Designing a nanobody against the S4 domain protein YaaA

The surface this nanobody covers is made of a short stretch of helix, a β-strand and the loops beside them. It belongs to the S4 domain-containing protein YaaA from a Caldilineaceae bacterium. All structures here, and the effect of every mutation, are inferred by computation rather than measured.

Target sequence: MEEYIKLDQFLKLARVVQTGGEAKFLIQSGEVTVNGVEETRRGRKLYHGDLVMIEGEEMLVMMHDVDEEDFDEQDTAEEDEVEQ

Starting nanobody: QVQLQESGGGLVQAGGSLRLSCAASGRTDSIAVVGWFRQAPGKEREFVATVLLSGGETVYADFVKGRFTLSRDNAKNMVYLQMNSLKPEDTAVYYCGASELVILSQRKGFYDYWGQGTQVTVSS

A model of the two together, with the target as the first chain:
């Protein structure tokens, strides 16, 4: 499973910007890094575990939670931590 | 409409331990991430640790260096920060924050819900 989110959509999701135009501008200005490397392509694919940084603040991309919301994350997550 | 309440703060000698708790109430089924931040007098609120509630994945600030452990009890809507080997530099008000979005973020602006904080004071 290689689910991804594009960098411009990620920045909107993460509330760094409000619009795609703002995302494009910010990314193309060189202020965003992905896994420690400057990224200027708004369409950069981000996968689970990728690290996005802007203004010295890191955000870790988590893709597997979409799958866990769709099914009861092995319904034992609560049972593993309680006696049920 | 989520409320967060921190507890467990207090005065402790250097080298000691404290366990902070973050209790969530209200629409807690919508919360995906809970993080801890701290603010010392005259400083900006800084990231300490964050956890993804569904899977338990955690990210810690570099200064933690294994001294703090973040855990969760989803059945009780609780998140805990176990702080060991405390130093005077750890003195601060500790806040828990929560977000409905699934990102392990160090950015305080990512978190929409906040508690009022609990004071931790580490004496030398």
């Amino acid at each position: 499973m290689e689910e991804y989110i594009k960098l411009d959509q990620f920045l909107k999701l993460a509330r760094v910007v409000q619009t795609g135009g703002e995302a494009k501008f910010l990314i193309q200005s060189g202020e965003v890094t992905v896994n420690g490397v400057e990224e200027t392509r708004r369409g950069r694919k981000l996968y689970h575990g990728d690290l996005v940084m802007i203004e010295g603040e890191e955000m870790l991309v988590m893709m597997h939670d979409v799958d866990e919301e769709d099914f009861d994350e092995q319904d034992t997550a609560e049972e593993d931590e309680v006696e049920q | 409409q989520v409320q967060l309440q921190e507890s467990g703060g207090g005065l402790v000698q250097a080298g000691g331990s404290l366990r902070l708790s973050c209790a969530a109430s209200g629409r807690t089924d919508s919360i995906a991430v809970v993080g801890w931040f701290r603010q010392a007098p005259g400083k900006e609120r800084e990231f300490v640790a964050t956890v993804l509630l569904s899977g338990g994945e955690t990210v810690y600030a570099d200064f933690v260096k294994g001294r703090f452990t973040l855990s969760r009890d989803n059945a009780k809507n609780m998140v805990y920060l176990q702080m060991n080997s405390l130093k005077p530099e750890d003195t601060a008000v500790y806040y828990c924050g929560a977000s409905e979005l699934v990102i392990l973020s160090q950015r305080k602006g990512f978190y929409d819900y906040w508690g009022q904080g609990t004071q931790v004071t580490v004496s030398s």

Residues are numbered sequentially along each chain, without an antibody numbering scheme. Mutations are always in the nanobody, and each variant is built on and compared with the best design so far. At first that is the starting nanobody, which cannot be placed reliably on the target.

1. What happens when L52I in CDR2 is combined with I103T in CDR3? The variant is a poorer predicted binder and is set aside. One mutation moves a branch point and the other makes a hydrophobic side chain smaller and more polar. With no reliable placement before or after, contacts cannot say which matters.

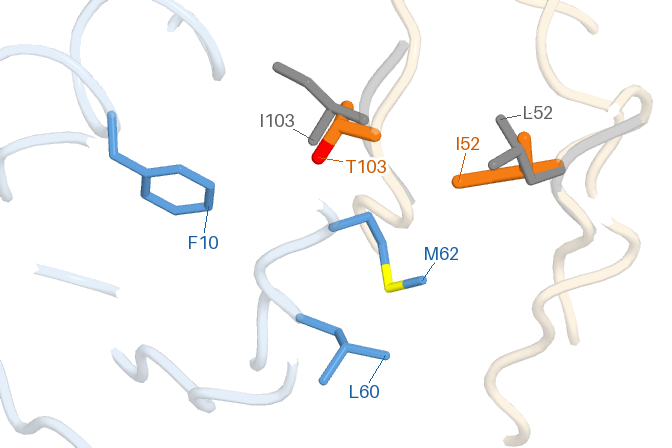
L52I and I103T near target Phe10, Leu60 and Met62, with the old binder laid onto the new pose; old side chains are gray, new ones orange and target residues blue. Here and below, any dashes link polar atoms that lie close in one sampled model; only those that persist from model to model count as bonds in the text.

2. How does the design respond to G55K in CDR2 with L104P in CDR3? The predicted effect is negative, and both are dropped. Lysine adds charge and bulk at a flexible glycine, while proline removes a backbone hydrogen-bond donor. Either could be costly, but the binding mode remains unresolved.

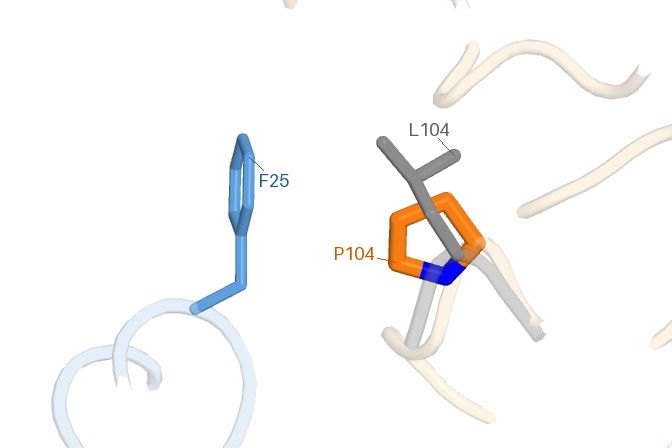
L104P and target Phe25, with the old binder laid onto the new pose.

3. What does R107Y do in CDR3? It is predicted to weaken binding, so Arg107 stays. A positive charge gives way to an aromatic ring, but neither design has a trustworthy position on the target from which to explain the result.

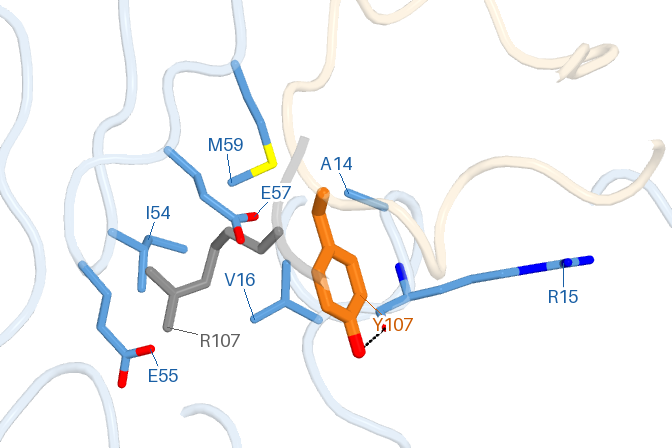
R107Y with target Arg15, Glu55, Glu57 and Met59.

4. Does the conservative CDR3 mutation L104I make a difference? It gives a poorer predicted binder and is not kept. Isoleucine matches leucine in size but branches closer to the backbone. Shape may therefore matter here, although the complex is too uncertain to show how.

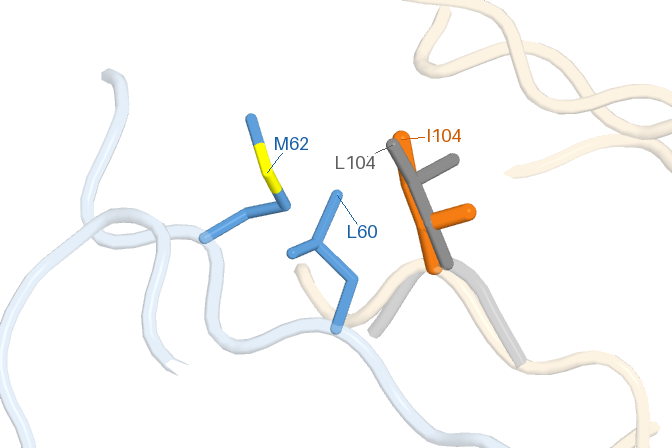
L104I with target Leu60 and Met62.

5. What comes of pairing L101W and Q106N in CDR3? Together they are predicted to destabilize the complex, and both are discarded. One introduces a bulky ring and the other shortens an amide side chain. Their separate effects are unknown, and there are no dependable contacts to consult.

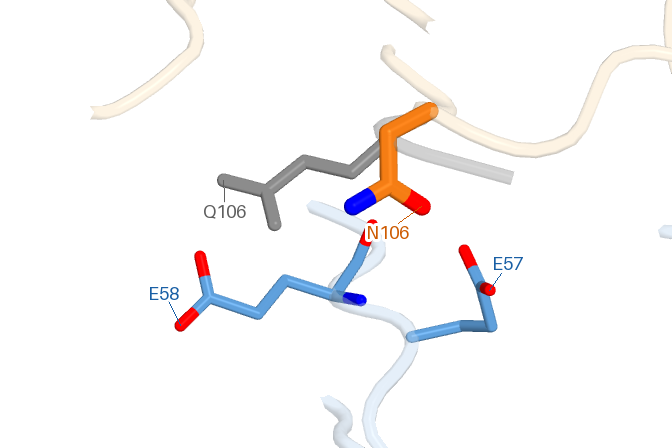
Q106N with target Glu57 and Glu58.

6. What is the effect of S105T in CDR3? The predicted effect is negative, so Ser105 remains. Threonine keeps the hydroxyl and adds a methyl group, but the nanobody's placement is still too doubtful to explain the loss.

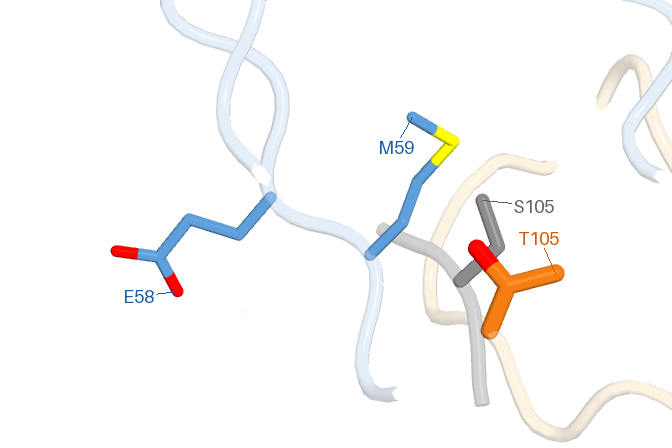
S105T with target Glu58 and Met59.

7. How does I103V, also in CDR3, fare? This variant is a poorer predicted binder and is left behind. Valine is one carbon smaller than isoleucine and may offer too little hydrophobic surface, though no reliable structure supports that inference.

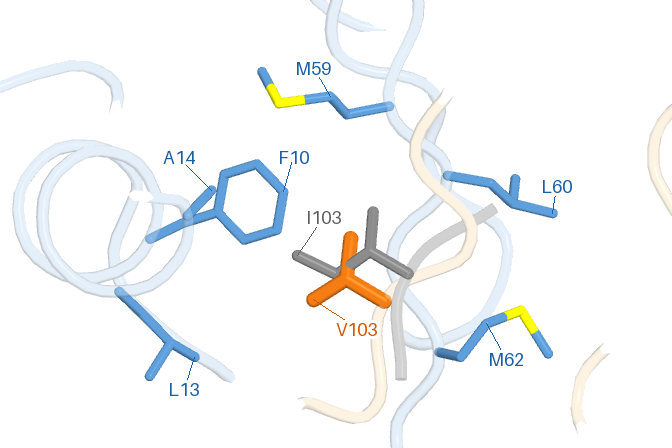
I103V with target Phe10, Leu13, Ala14 and Met59.

8. What follows from L52D in CDR2? It is predicted to strengthen binding, and the variant becomes the best design so far. The nanobody now has a credible position on the target, with its Asp52 against target Met62. That contact hardly explains why a carboxylate should beat leucine. An indirect effect on the shape of the loops is possible.

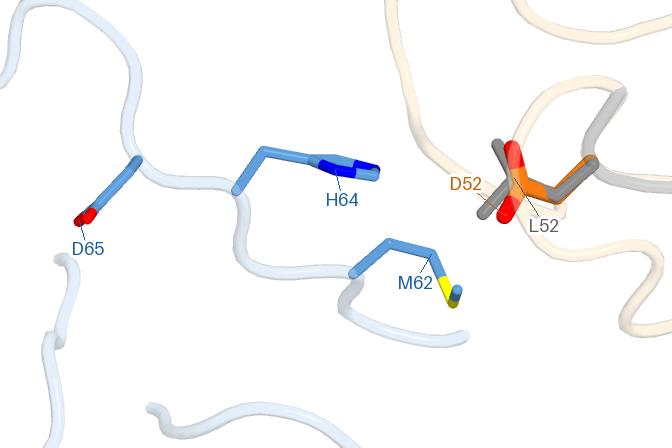
L52D with target Met62, His64 and Asp65.

9. What does E57M in CDR2 change? The predicted effect is neutral, and the nanobody keeps its Glu57. The glutamate rests against target Met62, and methionine reaches both Met62 and Leu60. The added hydrophobic contact brings no evident benefit, and the charge appears dispensable.

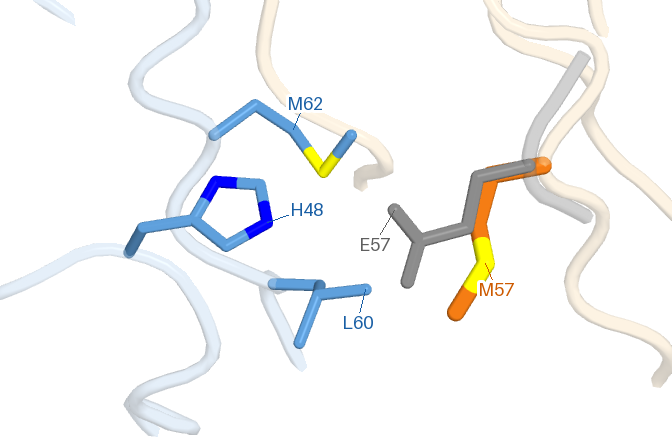
E57M with target His48, Leu60 and Met62.

10. What happens when Q106T and R107Y are made together in CDR3? The variant is a better predicted binder, and both mutations are carried forward. Like the glutamine, Thr106 lies against target Glu58 and hydrogen-bonds to its backbone through both main chain and side chain. It also gains a hydrogen bond to target Glu57, which the glutamine only rested against. Tyr107 gives up the arginine's salt bridges to target Glu55 and Glu57 and its contact with target Ile54. It stays against Glu57 and Met59, reaches Arg15, and hydrogen-bonds to Glu57 through its own backbone. A ring may suit this spot between methionine and arginine. Yet R107Y alone was unfavorable in variant 3, so Thr106 or Asp52 may change its value, and neither new mutation can claim the gain alone.

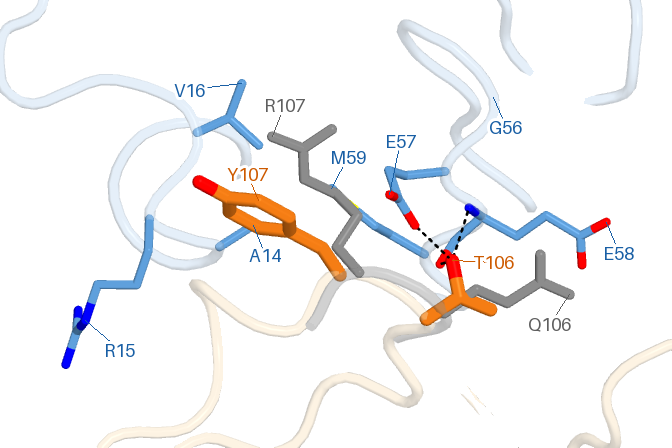
Q106T and R107Y with target Arg15, Glu57, Glu58 and Met59.

11. How does S54I in CDR2 affect the complex? It is predicted to stabilize it and joins the best design so far. The nanobody's Ser54 only grazes target His64, whereas isoleucine settles against it. The larger nonpolar side chain probably covers more of the histidine ring.

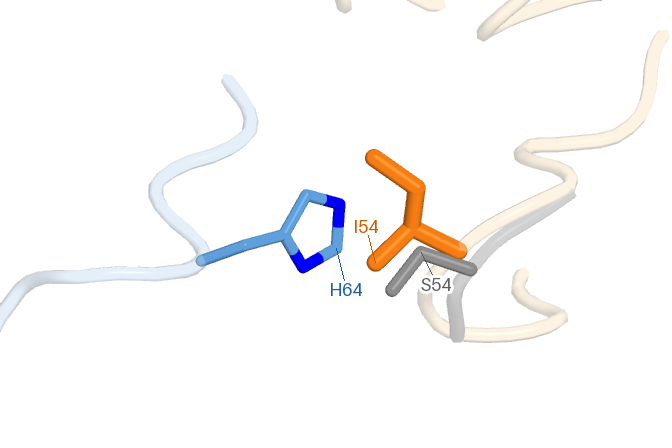
S54I with target His64.

12. What results from G55R in CDR2 with D112E in CDR3? The predicted effect is strongly negative, and neither is retained. Gly55 has only a faint contact with target His64, while arginine hydrogen-bonds to target His48 and the backbone of Met63. Meanwhile, Asp112's salt bridge to target Arg15 dwindles to a marginal contact with glutamate. The nanobody's Tyr107 also loses Arg15, although its Gly109 gains a backbone hydrogen bond to that residue. The disturbance around Arg15 may outweigh the new bonds, but replacing the flexible Gly55 could also be responsible.

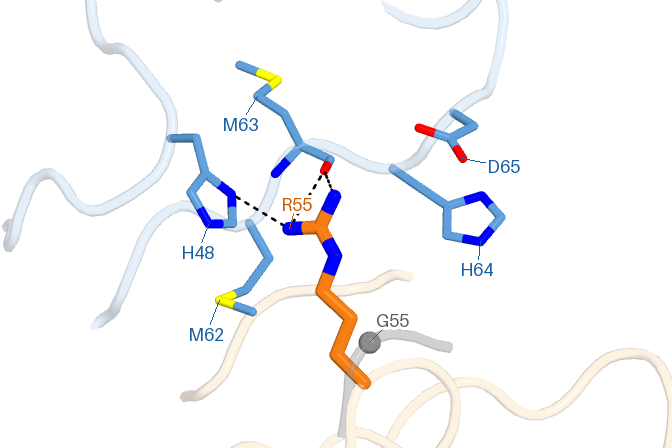
G55R with target His48, Met63 and His64.

13. What do I103R and G109Y do together in CDR3? They make a far poorer predicted binder and are rejected. Ile103 sits among target Phe10, Leu13, Ala14 and Met59, and Gly109 just brushes Arg15. After the mutations, the nanobody can no longer be placed with confidence. A charged arginine is a likely mismatch for that hydrophobic patch, though the added bulk at position 109 may contribute.

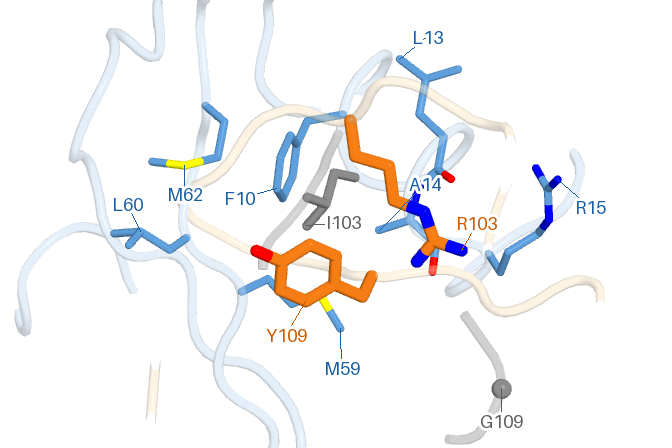
I103R and G109Y near target Phe10, Leu13, Ala14, Arg15 and Met59, with the variant laid onto the earlier design's pose.

14. What about the neighboring CDR3 mutations I103N and L104F? They are predicted to weaken binding greatly, so both are dropped. Beforehand, Ile103 covers the hydrophobic patch, while Leu104 lies against target Leu60 and Met62 and shares a backbone hydrogen bond with Leu60. Afterward, no dependable binding mode remains. Asparagine may be too polar for the patch, phenylalanine may fit poorly along the strand, or both.

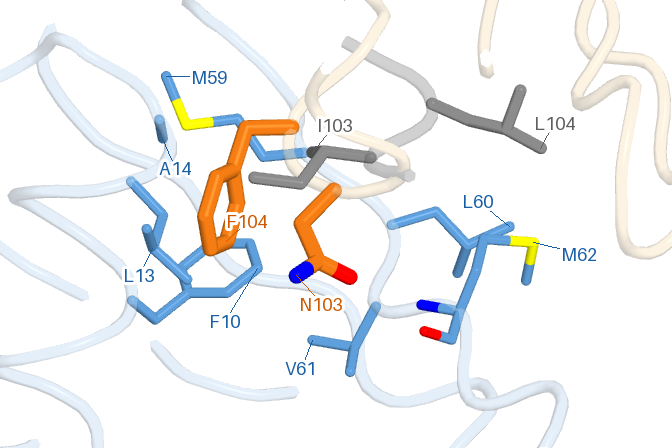
I103N and L104F near target Phe10, Met59, Leu60 and Met62, with the variant laid onto the earlier design's pose.

15. How does the design take L101V and V102S in CDR3? The pair is predicted to stabilize the complex and gives the new best design so far. Leu101 rests on target Leu13, which valine scarcely reaches. Ser102 trades valine's contacts with target Met62 and His64 for a backbone-to-backbone hydrogen bond with Met62. Smaller side chains may let the loop lie closer along the target's strand, extending the pairing made by residues 104 and 106. The two mutations are not tested separately.

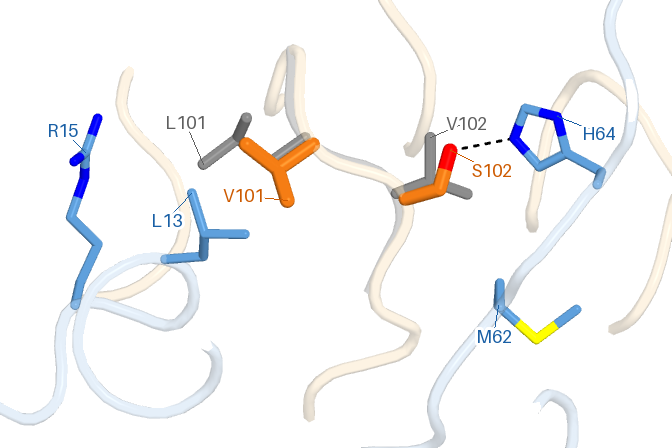
L101V and V102S with target Leu13, Met62 and His64.

16. Does E57Q in CDR2 alter the picture? Predicted binding is essentially unchanged, and the glutamate stays. Both side chains lie against target Met62. Together with variant 9, this suggests that the contact needs no negative charge.

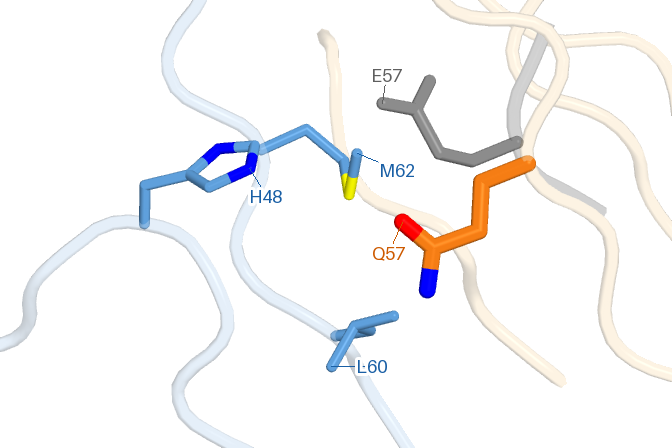
E57Q with target His48, Leu60 and Met62.

17. What does I103Y do on its own in CDR3? The variant is a much poorer predicted binder and is discarded. Isoleucine's contacts with target Phe10, Leu13, Ala14 and Met59 give way to an uncertain placement of the whole nanobody. Here the loss belongs to position 103 alone. Since the smaller valine also fared worse, albeit in the starting design, the patch seems to favor an aliphatic side chain of about isoleucine's size.

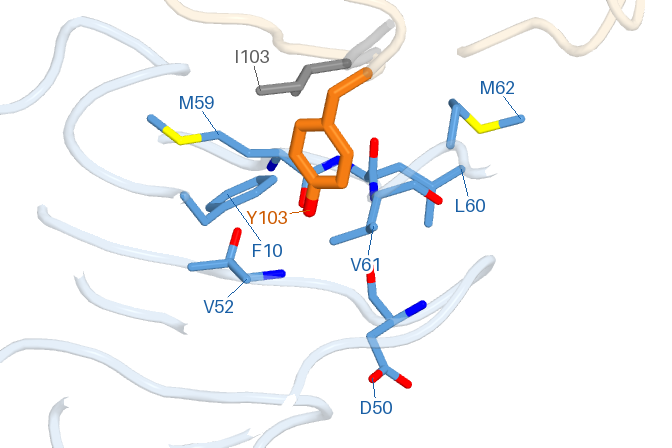
I103Y near target Phe10, Met59, Leu60 and Met62, with the variant laid onto the earlier design's pose.

18. What is the outcome of I54F in CDR2 with G109N in CDR3? The predicted effect is about neutral, so neither is adopted. Phenylalanine lies against target His64 as isoleucine does, and asparagine, like glycine, only skims target Arg15. Both positions appear to have room for these larger residues, unless opposing effects cancel.

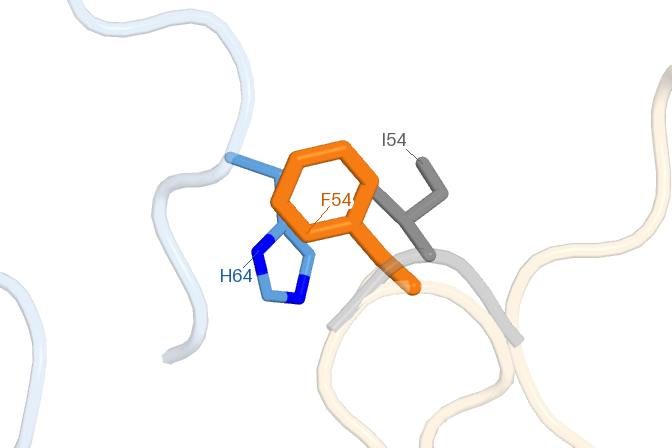
I54F with target His64.

19. How do L104A and T106D fare together in CDR3? They are predicted to destabilize the complex severely and are not kept. Leu104 and Thr106 hold the loop along the target's strand, and without them its position becomes unreliable. Alanine cannot cover target Leu60 and Met62 as leucine does, and aspartate would bring a negative charge beside target Glu57 and Glu58. Either could account for the loss.

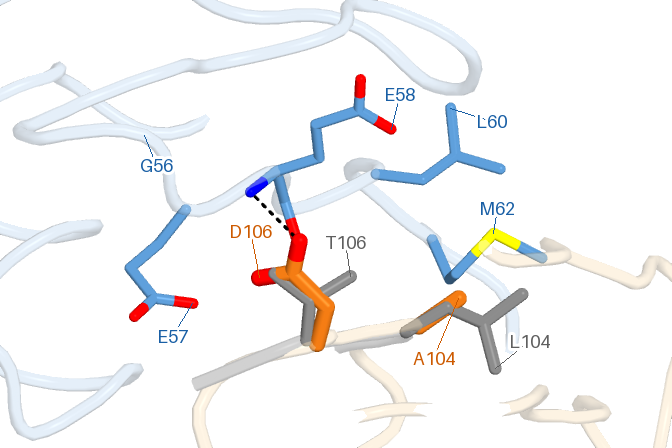
L104A and T106D with target Glu57, Glu58, Leu60 and Met62.

The best design overall is variant 15, which carries L52D, S54I, L101V, V102S, Q106T and R107Y. It is a far better predicted binder than the starting nanobody, and its interface is modelled with confidence.

Final nanobody: QVQLQESGGGLVQAGGSLRLSCAASGRTDSIAVVGWFRQAPGKEREFVATVDLIGGETVYADFVKGRFTLSRDNAKNMVYLQMNSLKPEDTAVYYCGASEVSILSTYKGFYDYWGQGTQVTVSS

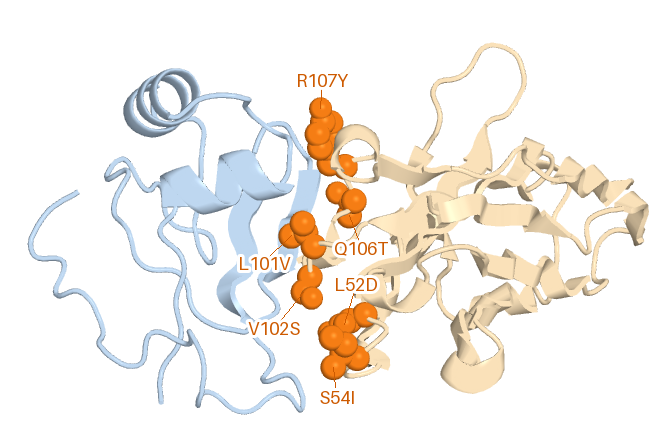
The whole final complex, with the target in pale blue, the binder in pale orange and the side chains that differ from the start as orange spheres.

What, then, does this target want from a binder? The predictions favor a CDR3 that runs along its strand, with backbone hydrogen bonds from nanobody residues 102, 104 and 106 to target Met62, Leu60 and Glu58. Ile103 supplies a medium-sized aliphatic side chain for the patch of target Phe10, Leu13, Ala14 and Met59, and Phe110 adds contact with Ala14. Leu104 covers target Leu60 and Met62. Every variant that replaces Ile103 or Leu104 is a poorer predicted binder, though many carry a second mutation.

Around this core, the predictions favor the smaller pair Val101 and Ser102, and the combination of a neutral hydrogen-bonding Thr106 with an aromatic Tyr107. Target Arg15 is met by that tyrosine and by a salt bridge from Asp112. In CDR2, they favor a sizeable hydrophobic residue at position 54 against target His64, and aspartate at position 52 for reasons the contacts leave unclear. Nanobody position 57 accepts glutamate, glutamine or methionine about equally.

The predictions argue against a polar, charged or aromatic residue at position 103 and against reshaping Leu104. More tentatively, they discourage an acid at position 106 beside the target's glutamates, and giving up Gly55 or the Asp112 salt bridge for extra hydrogen bonds elsewhere.